How do you grip a helical surface where acidic and basic side chains crowd around exposed aromatic rings? A binder has to cover the nonpolar patches while leaving each nearby charge either a partner or access to water. That is the problem posed by our target, an LXG domain-containing protein from Lactococcus.

Here is the target sequence: MKIKDNYERLQVRAGIDNVEKSLFETRTHLSGAISRTNFGSSGSKELQEAHTAFKAVDGLLYEATRELRDIEDMF

And here is our starting binder, a nanobody: QVQLVETGGGLVQAGGSLRLSCAASGNTSSIDDMGWFRQAPGKQRELVAAITRSLKAYYADSVKGRFTISRDNTKGSVYLQMNSLKPEDTAVYYCAASPLLMTEGDAAYWGRGTQVTVSS

The predicted pose of the binder on its target:
């Protein structure tokens, strides 16, 4: 067992965990923005566009988290 | 397919405790995340807590320090220990499961829900 191998594993795990935690917190805030803009056809066009954009950003963050999970599975 | 069945809901006095259980059945090998959402009347369904297959847990700010999520990977079950309950915790609690679970929209499977009512 190599000291650098153990140290390197811990660094990767800590990095992944920290980023996943940040993504969770970010998506929590984004869920609030999605909810606050969810007025459907009753909202202005600008409000409807913002709502759609927040959902699109949330989808990108979902895919980013999926990639981190794939990286984690490699180690 | 995966089926989720919640148990343990009920009526409890403020300051009290409840323990919710969720049993998963079916092909659960692809489920990495399980968790709990809740919906109070007139409100959006919100994440309460989620836990990964590696037992990393995430909590909504409103429940940190009072609720604890745990998981038995052998049984395919997830649990929510709810302590120091407040009237604002009154809601239908839903078990959810998915390859990744951080928001309501992520959930691939939902349970039917169990009512938790906290009286003042």
């Amino acid at each position: 067992m190599k000291i650098k191998d153990n140290y390197e594993r811990l660094q990767v795990r800590a990095g992944i965990d920290n980023v996943e935690k940040s993504l969770f917190e970010t998506r929590t805030h984004l869920s609030g923005a999605i909810s606050r803009t969810n007025f459907g056809s009753s909202g202005s066009k600008e409000l409807q566009e913002a709502h759609t954009a927040f959902k699109a950003v949330d989808g990108l963050l979902y895919e980013a988290t999926r990639e981190l999970r794939d990286i984690e599975d490699m180690f | 397919q995966v089926q989720l069945v919640e148990t343990g809901g009920g009526l409890v006095q403020a300051g009290g405790s409840l323990r919710l259980s969720c049993a998963a059945s079916g092909n659960t090998s692809s489920i990495d995340d399980m968790g709990w959402f809740r919906q109070a009347p007139g409100k959006q369904r919100e994440l309460v807590a989620a836990i990964t297959r590696s037992l990393k847990a995430y909590y909504a700010d409103s429940v940190k320090g009072r609720f604890t999520i745990s998981r038995d990977n052998t049984k395919g079950s997830v649990y929510l220990q709810m302590n120091s309950l407040k009237p604002e915790d009154t809601a239908v609690y839903y078990c959810a499961a998915s390859p990744l679970l951080m928001t309501e929209g992520d959930a691939a499977y939902w349970g039917r829900g169990t009512q938790v009512t906290v009286s003042s």

Numbering runs sequentially along each chain, rather than by an antibody convention. Every structure and outcome here is a computer prediction, not a laboratory measurement. Each design modifies the best one so far, which we call the parent sequence.

## Design 1

We begin with Y58→F + L100→R + D106→E. In the binder's CDR2 loop, Y58 hydrogen-bonds to target E20 and rests against F24. In CDR3, L100 lies against target Y62, T65 and R66, while D106 forms a salt bridge with target R27 and touches Y62.

The combination is predicted to weaken binding sharply, and no reliable pose emerges. Arginine beside target R66 may be repelled, but we cannot separate the substitutions.

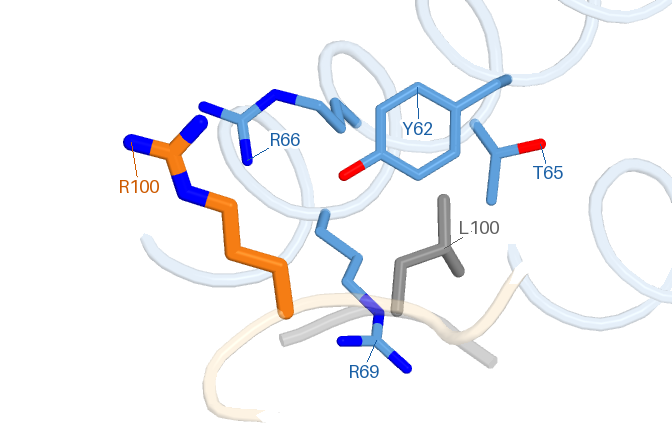
L100→R, with the old side chain in gray, the new one in orange, and target Y62, T65, R66 and R69 in blue. The close-ups each come from a single predicted structure, whose polar contacts are dashed; a bond that most other predictions lack is treated as absent in the text.

## Design 2

Next comes Y58→H alone, replacing the tyrosine that meets target E20 and F24. Predicted binding is about the same, so we keep the parent sequence. Histidine still covers F24 but makes no hydrogen bond to E20, which suggests that this bond is dispensable.

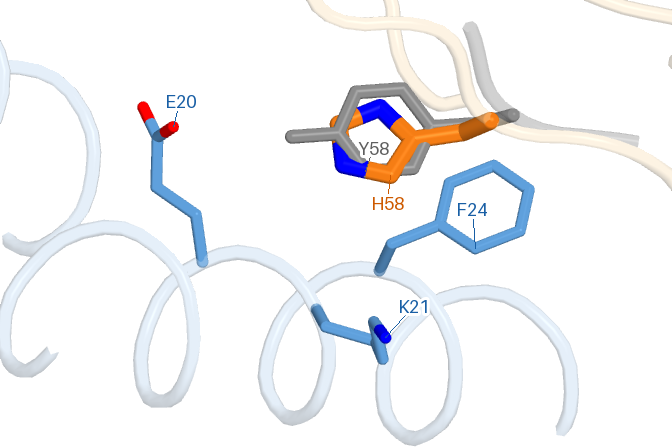
Y58→H beside target E20, K21 and F24.

## Design 3

Now consider Y58→F + M102→I + D106→E. Binder Y58 meets target E20 and F24, and binder D106 meets target R27 and Y62. M102, in CDR3, nestles among target F24, R27 and T65.

Binding is predicted to weaken greatly, leaving no trustworthy complex to inspect. Each substitution looks conservative, yet together they remove a hydroxyl, add a branch and lengthen an acid. Any of these could contribute.

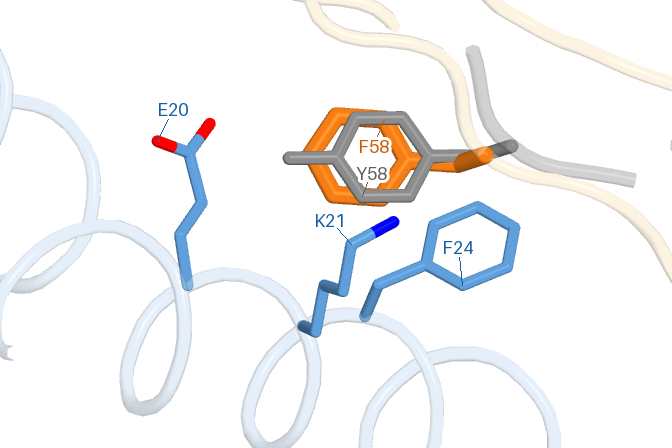
Y58→F with target E20, K21 and F24.

## Design 4

M102→D puts a short acid where methionine touches target F24, R27 and T65. This is predicted to weaken binding severely, and the binder finds no dependable placement. You might expect aspartate to pair with R27, but the position probably needs methionine's reach and nonpolar surface, and burying a charge is costly.

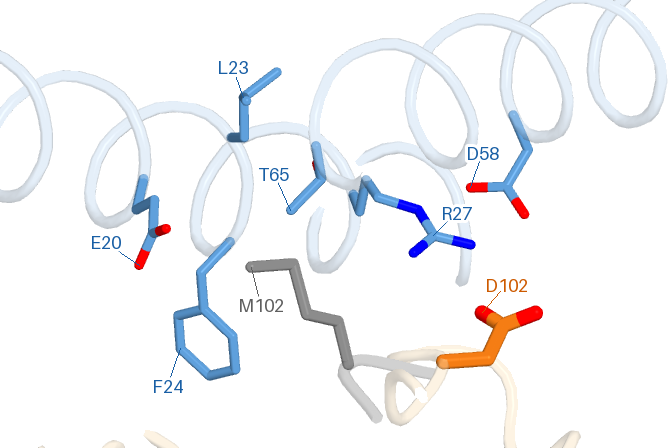
M102→D laid onto the parent sequence's pose, near target E20, L23, F24, R27 and T65.

## Design 5

Here we have L55→G + L100→D + M102→I. L55, in CDR2, has no consistent target partner. Binder L100 covers target Y62, T65 and R66, and binder M102 meets target F24, R27 and T65.

The set is predicted to weaken binding substantially, with no credible pose. Altering both nonpolar CDR3 contacts is a plausible cause, though glycine could also loosen CDR2.

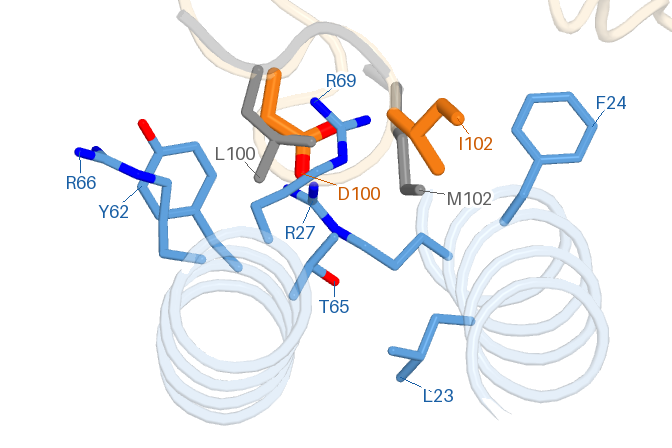
L100→D + M102→I overlaid on the parent sequence's pose, with target residues including F24, R27, Y62, T65 and R66.

## Design 6

A57→S adds a hydroxyl to a CDR2 residue that makes no lasting contact with the target. It is predicted to strengthen binding, and this becomes the parent sequence.

Serine has no regular partner either. Elsewhere, binder M102 loses contact with target R27, and binder K56 now sits near the similarly charged target R69. These contacts do not explain the gain.

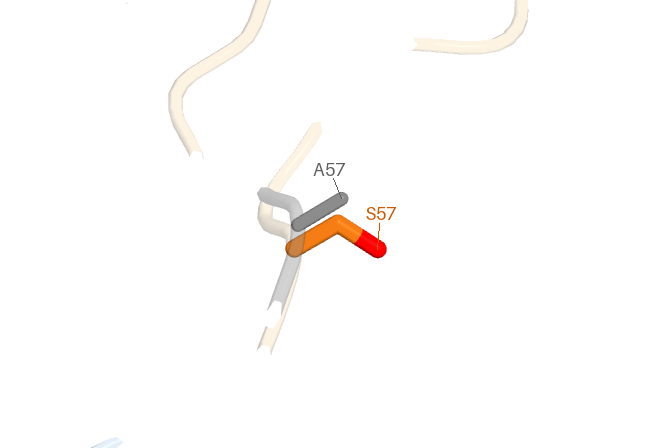
A57→S, with no target residue close enough to be drawn.

## Design 7

L100→Y places an aromatic ring where leucine fits against target Y62, T65 and R66. Binding is predicted to weaken sharply, and no convincing pose remains. Tyrosine may simply be too large and rigid for this patch.

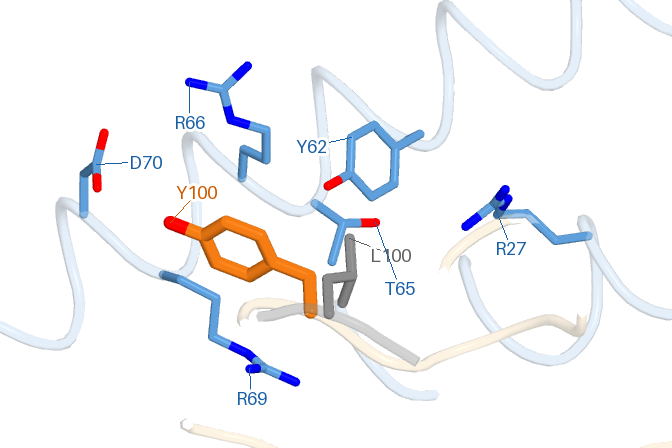
L100→Y among target R27, Y62, T65, R66, R69 and D70.

## Design 8

Y58→W enlarges the side chain that hydrogen-bonds to target E20 and leans on F24. Predicted binding is essentially unchanged, and the parent sequence stays.

Tryptophan touches both residues without the hydrogen bond, and binder Q44 loses its hydrogen bond to target S35. The broader ring may roughly offset those losses.

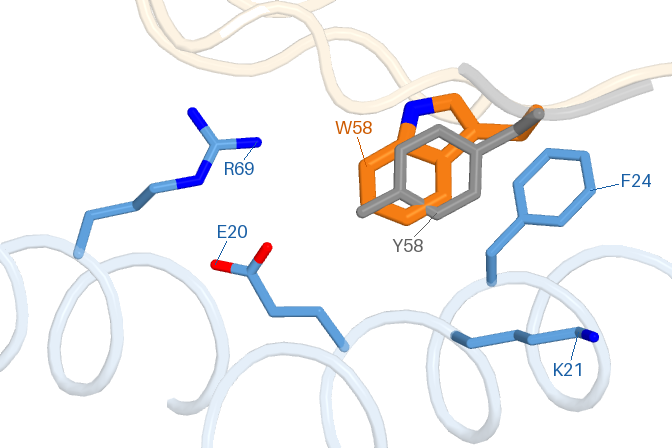
Y58→W beside target E20, K21, F24 and R69.

## Design 9

With L100→Q, an amide replaces the hydrocarbon facing target Y62, T65 and R66. The substitution is predicted to weaken binding greatly.

Glutamine hydrogen-bonds to target R27, T65 and the Y62 backbone, and lies against Y62 and T65 but no longer R66. Binder P99 gains a backbone hydrogen bond to target R69, and binder M102 regains target R27. So new hydrogen bonds guarantee nothing: here they probably fail to repay the cost of stripping water from the amide.

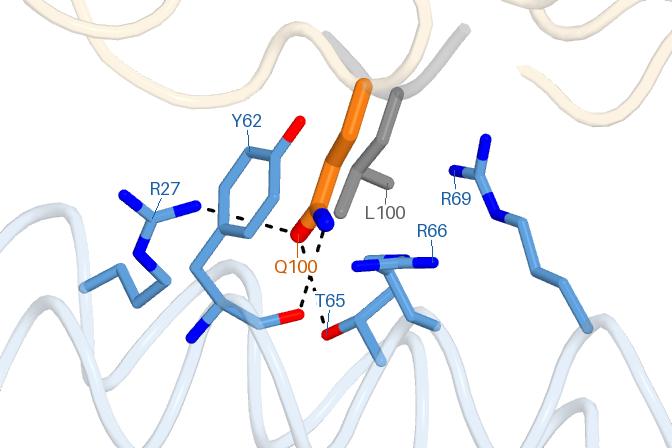
L100→Q with target R27, Y62, T65, R66 and R69.

## Design 10

D106→Q neutralizes and lengthens the residue that pairs with target R27 and touches Y62. It is predicted to weaken binding severely, with no reliable arrangement of the complex. Losing the salt bridge is the likely reason, although the extra length may also matter.

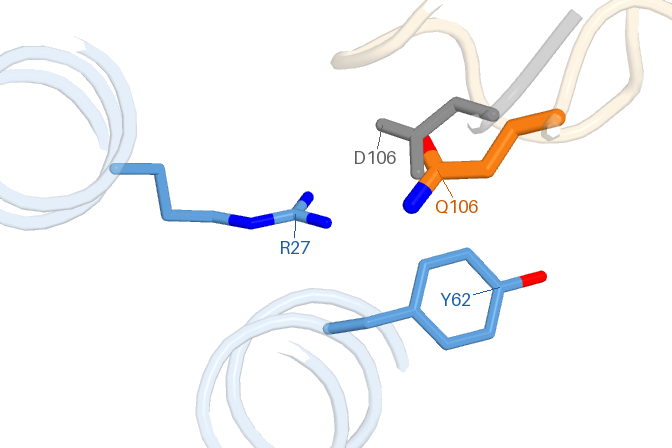
D106→Q next to target R27 and Y62.

## Design 11

T103→V swaps a hydroxyl for a methyl group on a CDR3 residue resting against target R27. Predicted binding holds about level, so threonine stays. Valine keeps that contact, and binder S57 gains a backbone hydrogen bond to target K21. The threonine hydroxyl appears unnecessary.

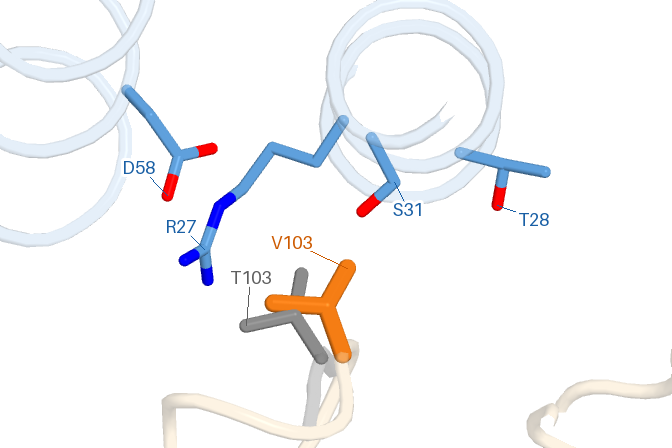
T103→V near target R27, T28, S31 and D58.

## Design 12

Back in CDR2, S54→T adds a methyl group to a residue that only grazes target E72. There is no appreciable change in predicted binding, and the parent sequence stands. Threonine also just brushes E72, so the methyl presumably finds little to do.

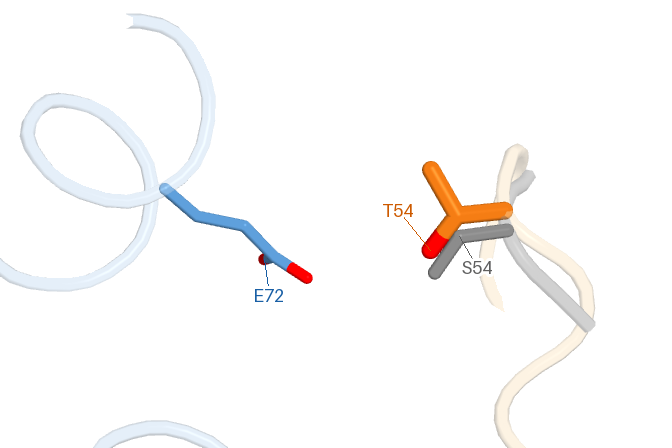
S54→T beside target E72.

## Design 13

Now take T28→I + K56→N + L100→I. Binder T28, in CDR1, has no persistent target contact. K56, in CDR2, forms salt bridges with target D17, E20 and E72, but sits near the positive R69. Binder L100 covers target Y62, T65 and R66.

Together they are predicted to strengthen binding, and all three enter the parent sequence. Binder I28 still lacks a regular partner, and I100 keeps leucine's. N56 hydrogen-bonds to target E20, K21 and the D17 backbone, while lying against D17 and K21. Binder S54 gains a hydrogen bond to target R13, as does the binder's P99 backbone to target R69, though binder M102 leaves target T65.

Relief from charge repulsion could help, as could isoleucine's shape, but this design alone cannot assign the credit.

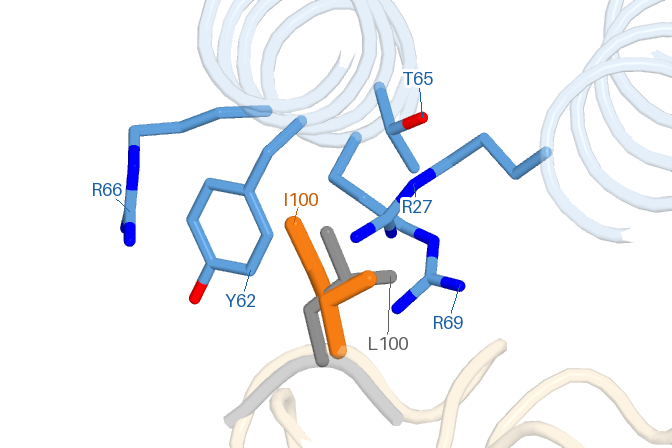
L100→I among target R27, Y62, T65, R66 and R69.

## Design 14

We return to Y58→W, with the tyrosine now hydrogen-bonding to target E20 and lying against E20, K21 and F24. The substitution is predicted to strengthen binding, and we carry it forward.

Tryptophan retains only the F24 contact. Its broad ring may sit better there now that binder position 56 has changed, although the contacts do not establish this. Notice that the same substitution made no predicted difference in design 8: the surrounding sequence matters.

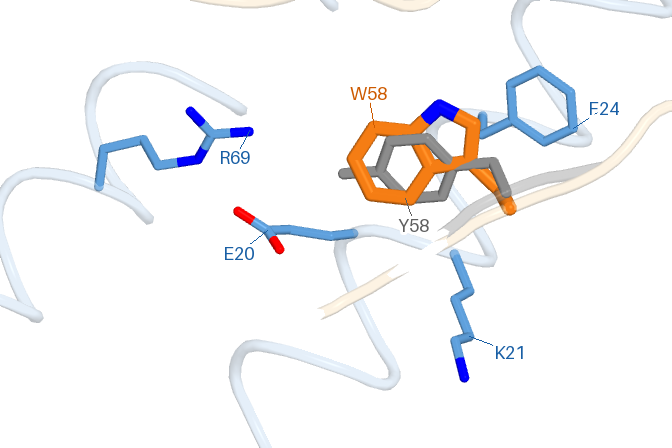
Y58→W with target E20, K21, F24 and R69.

## Design 15

Next is S57→T + M102→V + T103→L. Binder S57 skims target K21, binder M102 spans target E20, L23, F24 and R27, and binder T103 also meets R27.

This is predicted to weaken binding greatly. The pose shifts: binder V102 has no stable contact, T57 grazes target F24, and L103 meets target R27 and T28. The binder's framework residue L47 leaves target F24, and hydrogen bonds to target R13 and D17 disappear. Valine may be too short to replace methionine, but the other substitutions could share the blame.

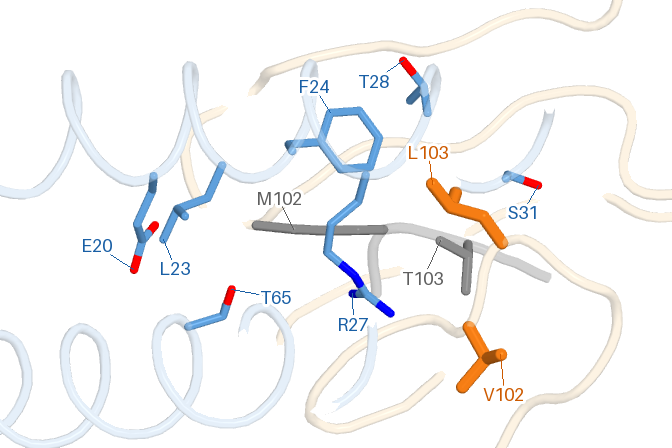
M102→V + T103→L with target residues including E20, L23, F24, R27 and T28.

## Design 16

I100→L restores the original residue where isoleucine touches target Y62, T65 and R66. Binding is predicted to weaken sharply.

Leucine keeps Y62 and T65 but loses R66. In the binder's framework, K64 loses its salt bridge to target E25, and D61 no longer sits near that acid. This isolates one substitution from design 13: in the current background, isoleucine is preferred, perhaps because branching nearer the backbone fits the patch better.

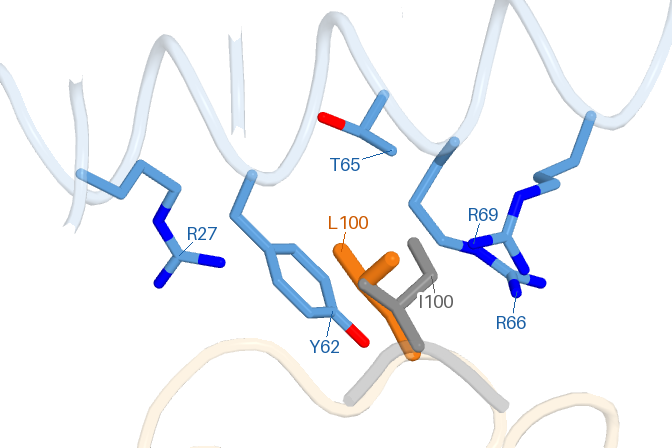
I100→L beside target R27, Y62, T65, R66 and R69.

## Design 17

Y59→L removes a CDR2 ring that makes only glancing contact with target F24. It is predicted to weaken binding severely, and no dependable pose emerges. So slight a contact does not explain the loss; the tyrosine may instead support the nanobody's own structure.

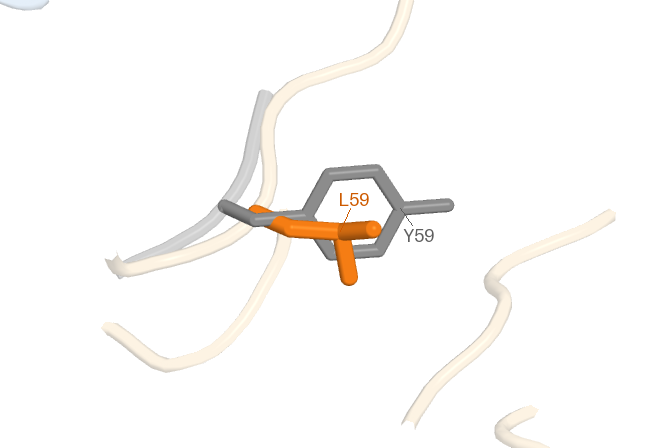
Y59→L laid onto the parent sequence's pose, with no target residue near enough to be drawn.

## What this target wants

Our best sequence is design 14, carrying T28→I + K56→N + A57→S + Y58→W + L100→I. Its interface is confidently modelled, and it is predicted to bind far more strongly than the starting nanobody.

Here is that sequence: QVQLVETGGGLVQAGGSLRLSCAASGNISSIDDMGWFRQAPGKQRELVAAITRSLNSWYADSVKGRFTISRDNTKGSVYLQMNSLKPEDTAVYYCAASPILMTEGDAAYWGRGTQVTVSS

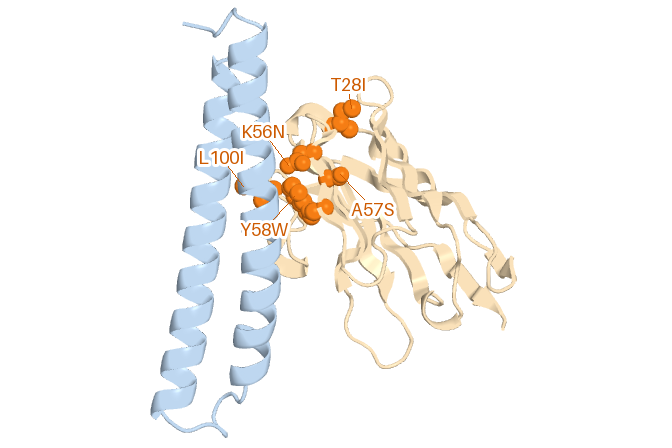
The final complex, with the target in pale blue, the binder in pale orange, and side chains that differ from the start as orange spheres.

In the binder's CDR3, the predictions favor closely fitted nonpolar side chains: isoleucine at 100 against target Y62, T65 and R66, and a long, flexible methionine at 102 across target E20, L23, F24 and R27. They also favor aspartate at binder position 106 to pair with target R27, while position 103 accepts threonine or valine.

In CDR2, they favor an aromatic ring at 58 over target F24, with tryptophan preferred in the final background, flanked by serine at 57 and tyrosine at 59. Polar contacts surround these patches: binder D33 with target R69, binder S54 with target R13, binder K64 with target E25, and binder N56 with target D17 and E20, although asparagine is never tested alone.

The predictions argue against bulky or polar residues at binder position 100, a short acid at 102, and a neutral amide at 106. Branched residues at 102 and glutamate at 106 are suspect too, but appear only in combinations. Above all, they discourage trading a well-fitted nonpolar contact for extra hydrogen bonds.